The starting design is an 81-residue minibinder that lays two helices across a largely helical surface of its target, an AraC family transcriptional regulator from Cyanophyceae. All structures here are modelled, and the binding effects are calculated from them rather than measured.

Target: MKPKTIEKIYEARARLVAQLESPPSVLELAQQVGLCDRTLRRGFRELFGTSVIGYLTQQRLYQAKDLLSQGNYTVAEVANNVGYSHLGHFSAAFRKQFGVSPKQWMLSN

Starting design: DDEDEDDEIKEILLLFLKYFFKIEDIYQAIFQRLARSGRLSPEEQRAFQAMQRLLRRILAIYLRLREEVERRRRRRRRRRQ

The two are predicted to dock like this:
């Protein structure tokens, strides 16, 4: 992989983490860093071992876990804050990644 | 010259970002192993989350610096045209 392409993929990761609440699509992210969609998807997996969308999901759920621990938000407010429009989808994804529901996590932490 | 200096700064910032994400990935792997084994106290979980917040703040500073370097480069290009 060319050094300039590696640079752009690292930049894409940084931009994605900075925009977790309102993330770009994979196509938009590729455009922001000057790559085509296919190059970004392939290079991102090669460098980081996960898809762009898989990484986004992981990062949003870690942010949600942190927000739930702060005690300043309801489960619904956290789901919305990290970009889920459906509370059920959020709860299912959170349980899949962490083994407990968001409510269970909030009450025990 | 100033363009060569800006290119050097950009290269250093890229090197920083590369290692920053490596450190973040290692830290996440350590935390996940400890959490699965039941070895994390509530205090350790709070420390992990505080570190996550710190890493995100550091990344935000990096992005501001990267933007400033690029803005300086754009200003120089306009002045030379």

On the binder's first helix, L17, K18 and F21 gather around target Y10, while E24 and D25 form salt bridges with target R13. On the second, L59 rests against target A14 and V17, and R53 and R66 pair with target D66 and E11, respectively. Each candidate is compared with the parent sequence, the best design so far.

R66K leaves computed binding about level, and the parent sequence stands. The lysine lies against target E11 without the arginine's salt bridge, suggesting that this charge pair contributes little.

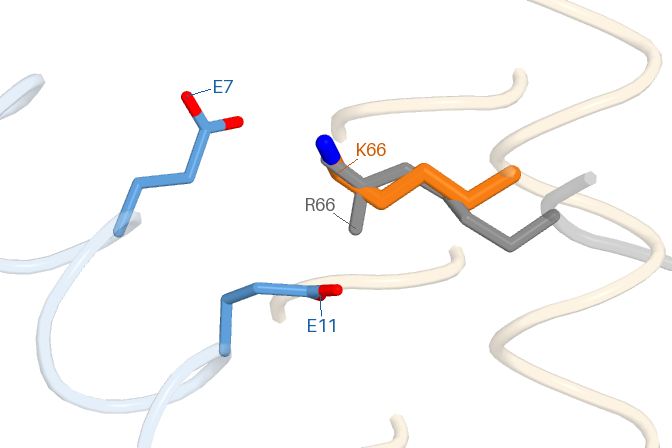
R66K beside target E7 and E11, with the old side chain gray, the new one orange and target residues blue. Only one of the repeated predictions is pictured each time, with dashes for its possible hydrogen bonds; the text goes by what most predictions agree on, which may be fewer bonds.

L17A is strongly disfavored by the calculation. The leucine fits against target Y10 and A14, whereas the alanine variant cannot be placed reliably. A methyl group is probably too small to cover this nonpolar patch.

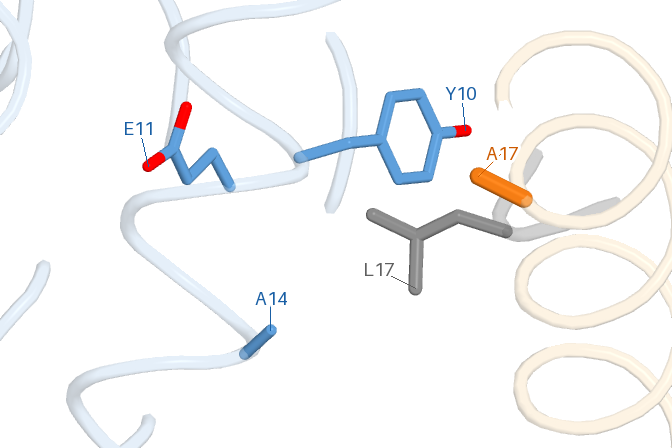
L17A with target Y10, E11 and A14.

L17D is predicted to diminish binding, and its placement is also uncertain. Aspartate likely suits the patch poorly because it is short and charged, though the contacts do not explain why alanine costs more. Leucine stays.

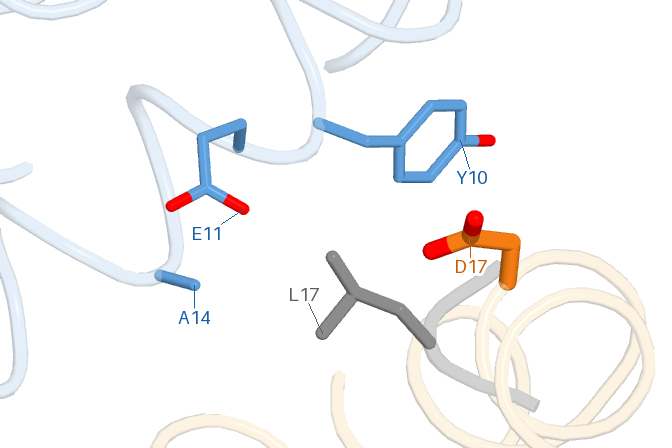
L17D laid onto the parent's pose, near target Y10, E11 and A14.

L63Q is predicted to be harmless but is not adopted. The second-helix leucine only grazes target E11, A14 and A18. Glutamine hydrogen-bonds to the backbone of target A14, and binder R66 settles against target E11. The new bond may merely repay the cost of taking the amide out of water.

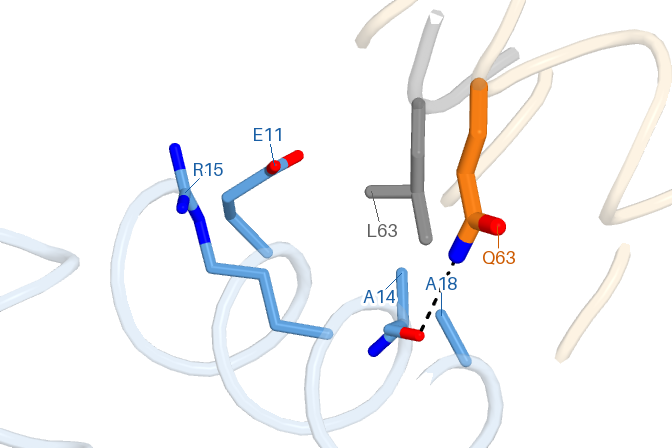
L63Q among target E11, A14, R15 and A18.

With R56G, computed binding goes down sharply. This second-helix arginine only brushes target V17, L20, Q59 and Q63, yet without it no convincing complex emerges. Such light contacts do not explain the drop; lost bulk or a more flexible helix could contribute.

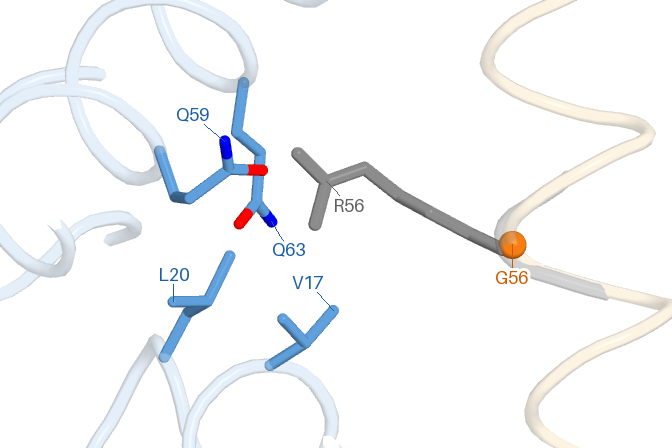
R56G laid onto the parent's pose, with target V17, L20, Q59 and Q63.

The candidate F21V+F31Y+Q45E+L63R is far less likely to bind, by the model, and has no dependable pose. Binder F21 sits against target Y10, R13 and A14 in the parent, while the other replaced residues hardly reach the target. Losing that ring is a plausible cause, but the mutations are not tested separately here.

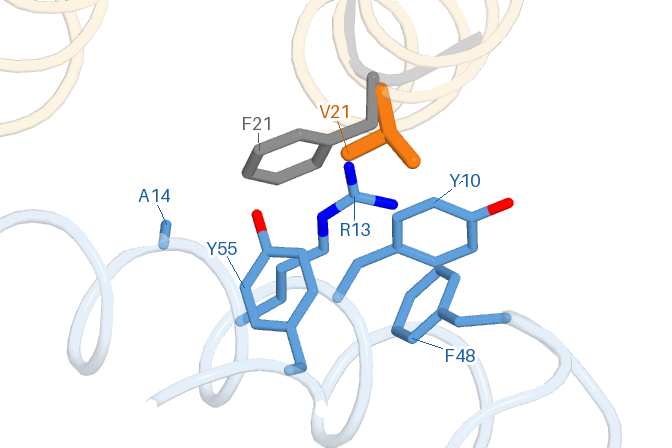
F21V laid onto the parent's pose, facing target Y10, R13, A14, F48 and Y55.

L14F is predicted to boost binding and enters the parent sequence. On the first helix, leucine meets target E7, and phenylalanine extends to target Y10 as well. The added aromatic contact apparently outweighs the packing lost between binder Q49 and target D66 and between binder L59 and target A14.

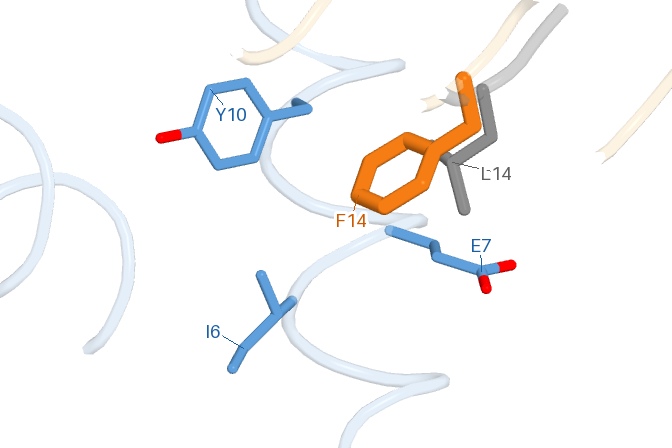
L14F next to target I6, E7 and Y10.

R66K, repeated on this parent, makes no clear difference to the calculation and is set aside. This time lysine both touches target E11 and keeps the salt bridge, so either basic residue seems adequate.

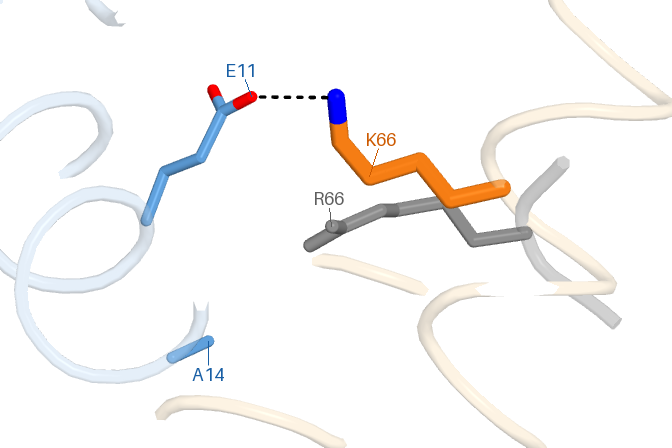
R66K with target E11 and A14.

K18I+F21L+F31Y+R66V is predicted to be very harmful, and the model cannot position it with confidence. It replaces binder K18 and F21, both lying against target Y10, and removes the charge that pairs with target E11. Disturbing the cluster around Y10 may be responsible, although no single mutation can be blamed.

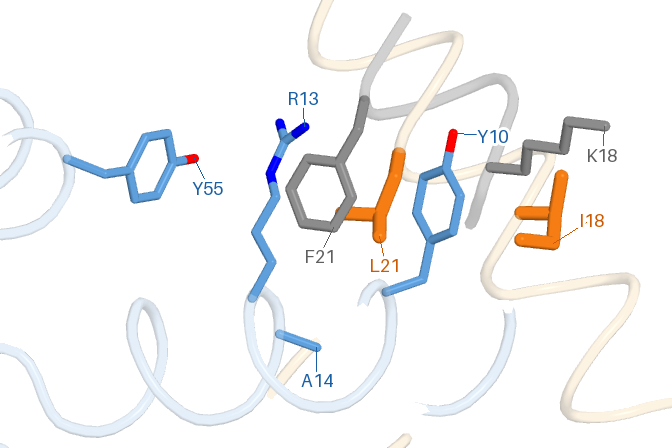
F21L and K18I near target Y10, R13, A14 and Y55.

The calculation heavily disfavors R56A. The parent's arginine just skims target Y62 and Q63, but the alanine variant has no reliable placement. Since alanine suits helices well, missing bulk fits both this result and R56G better than backbone flexibility does.

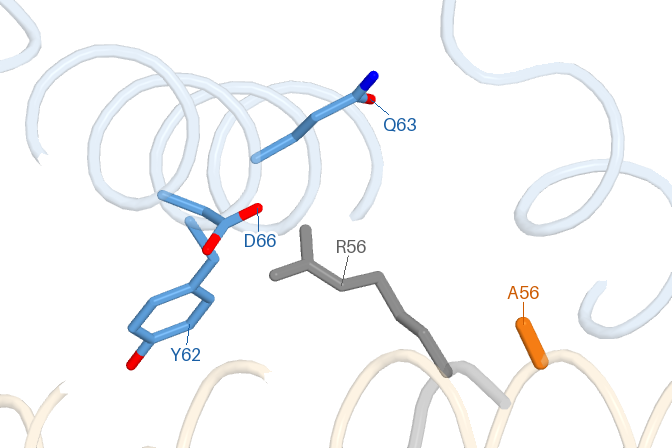
R56A opposite target Y62, Q63 and D66.

R56Y is about as likely to bind as the parent, by the model, so arginine remains. Tyrosine leans on target V17 and hydrogen-bonds to target Q59, while binder F48 loses its contact with target Y62. Position 56 appears to need size more than positive charge.

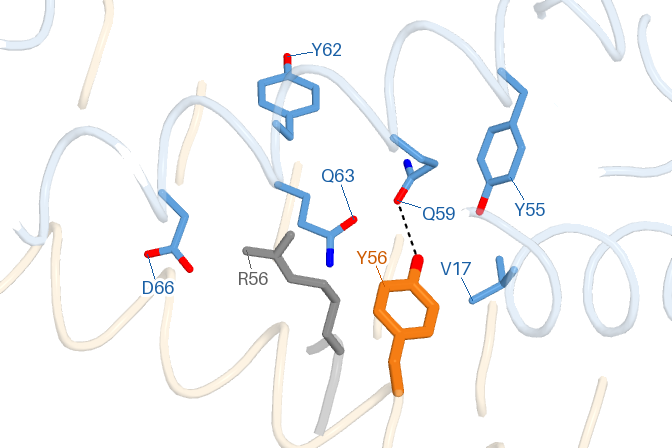
R56Y with target residues including V17, Q59, Y62 and Q63.

Computed binding holds steady with E24D, which is not carried forward. The shorter acid still forms the salt bridge with target R13, probably explaining the tolerance, and binder Q49 regains its packing against target D66.

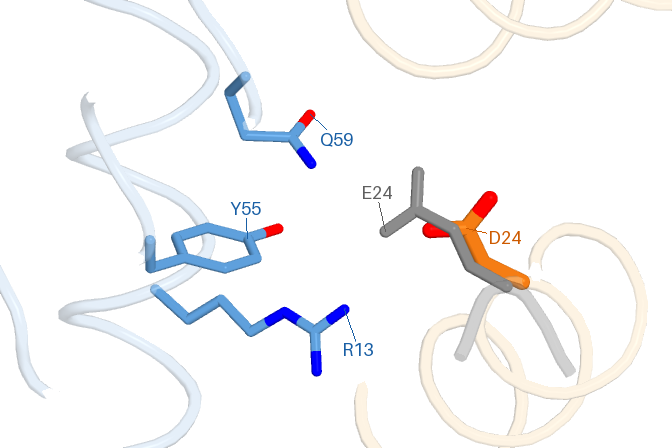
E24D beside target R13, Y55 and Q59.

A35V is favored by the calculation and joins L14F in the parent sequence. This first-helix alanine has no lasting contact, whereas the larger, branched valine reaches target F98. Binder F31 also meets that ring, and binder Q32 and Q45 hydrogen-bond to the backbones of target Q97 and F98, respectively. Covering this hydrophobic site seems worth more than the contacts lost, those of binder F48 with target Y62 and binder Q49 with target S69.

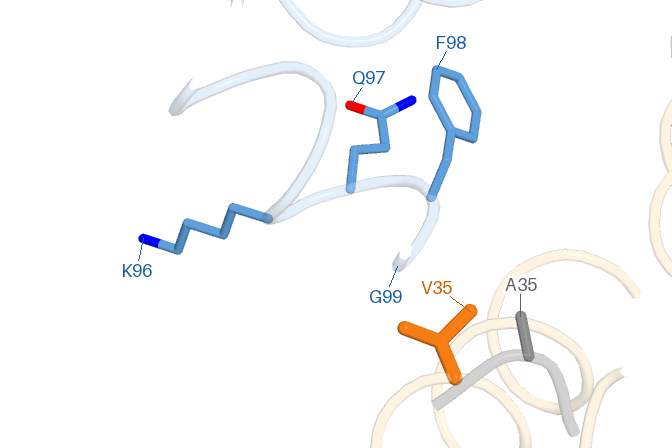
A35V alongside target K96, Q97, F98 and G99.

Q49N lowers computed binding and is dropped. On the second helix, glutamine lies against target K65 and hydrogen-bonds to target D66; the shorter asparagine touches D66 and bonds to target S69. Binder F31, Q32 and Q45 pick up contacts, but V35 leaves target F98, and Q45 loses its bonds to target K65 and the F98 backbone. The shortening may shift the binder away from that site.

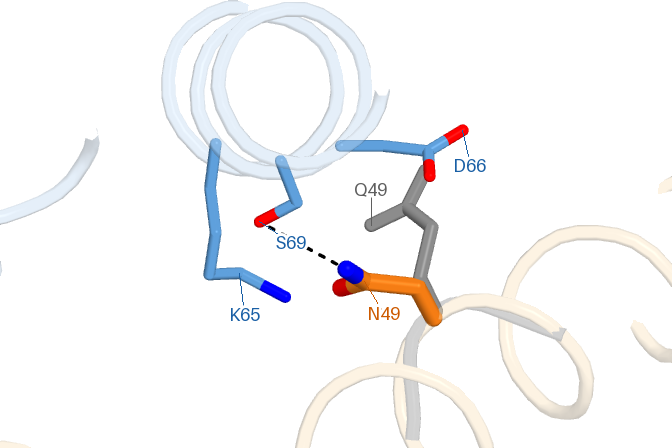
Q49N with target K65, D66 and S69, the old binder laid onto the new pose.

F31Y is neutral in the calculation, and phenylalanine is retained. Tyrosine keeps the contact with target F98, adds target Y62 and hydrogen-bonds to target K65. Binder Q49 meanwhile stops packing against K65, so the gains and loss may cancel.

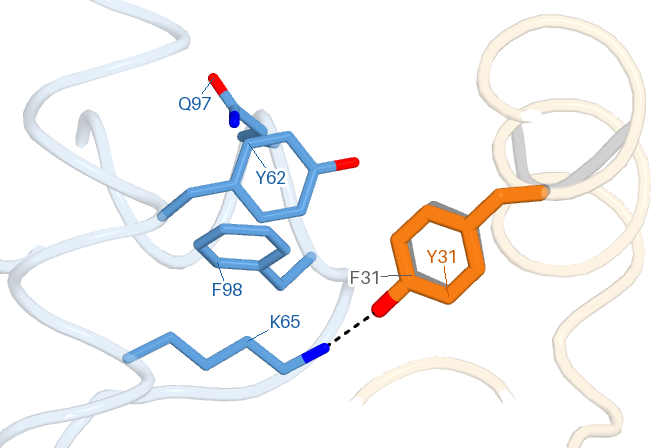
F31Y among target Y62, K65, Q97 and F98.

With E24H+Q45N+L55Y+L59V, computed binding goes up, and the whole set is kept. Binder L55 has no steady partner, but tyrosine there hydrogen-bonds to target R13 and Y55 and rests on target V17. Binder V59 touches target A14 as well as V17, and binder N45 holds on to target K65 and W105, though not the F98 backbone. Binder H24 gives up the glutamate's salt bridge with target R13 and hydrogen bond to target Y55. Elsewhere, binder F21 reaches target F48, binder F31 meets target K65, and binder Q49 moves its hydrogen bond from target D66 to S69. The new tyrosine, offering both a ring and a hydroxyl, could explain the gain, but no candidate isolates it.

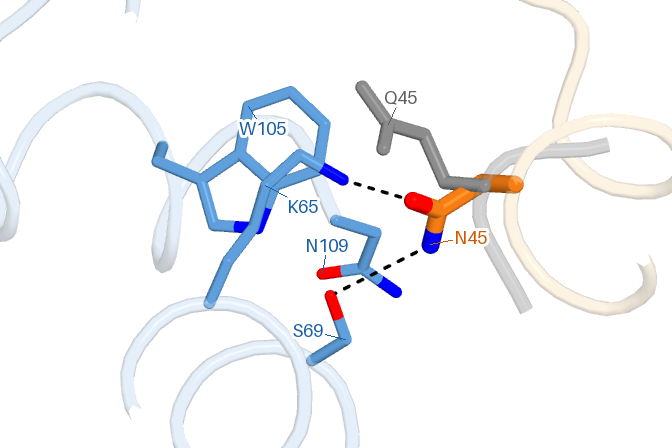
Q45N with target K65, S69, W105 and N109, the old binder laid onto the new pose.

R71E has no appreciable predicted effect and is not kept. Neither side chain makes a stable contact with the target, which is presumably why reversing the charge matters so little.

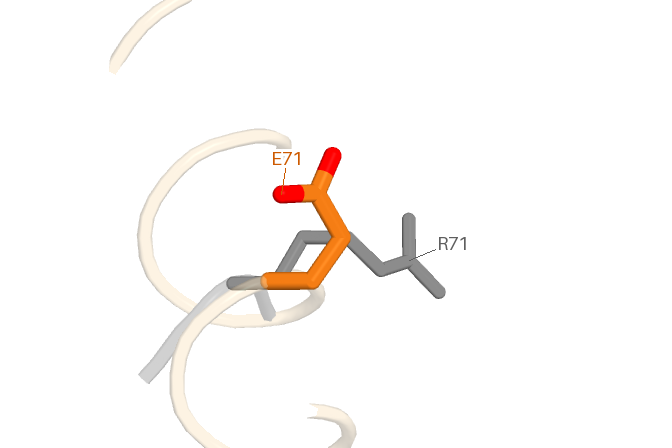
R71E, with no target residue close enough to be drawn.

The best design overall is L14F+E24H+A35V+Q45N+L55Y+L59V. Its interface is modelled with confidence, and it is predicted to bind far better than the starting design.

Final design: DDEDEDDEIKEILFLFLKYFFKIHDIYQAIFQRLVRSGRLSPEENRAFQAMQRLYRRIVAIYLRLREEVERRRRRRRRRRQ

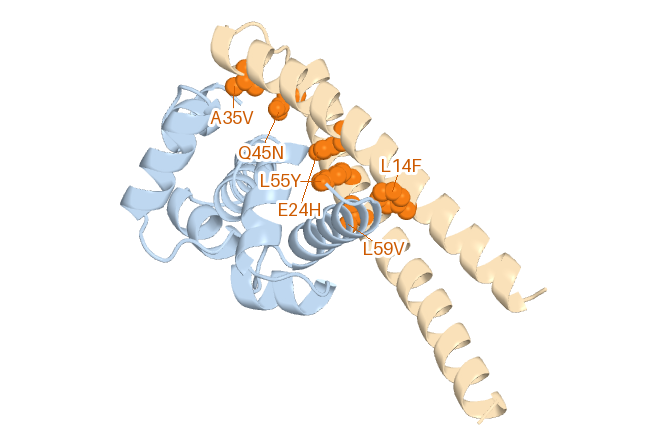
The final complex, with the target pale blue, the binder pale orange and side chains that differ from the start as orange spheres.

The predictions favor a binder that covers the nonpolar surfaces around both target Y10 and target F98. At Y10, they prefer an aromatic ring at binder position 14, leucine at 17 and probably phenylalanine at 21. At F98, they prefer valine to alanine at binder position 35 and accept phenylalanine or tyrosine at 31. Along the binder's second helix, they favor glutamine over asparagine at 49 and a large side chain at 56, where the final arginine touches target L20, pairs with target E21 and hydrogen-bonds to target Q63. Binder Y55 and V59, beside target V17, are supported only as a set with H24 and N45. The changes to avoid, by the model, are alanine or aspartate at 17, glycine or alanine at 56 and, less certainly, smaller aliphatic residues at 21. The single swaps tried at binder positions 24, 63, 66 and 71 offer no predicted gain.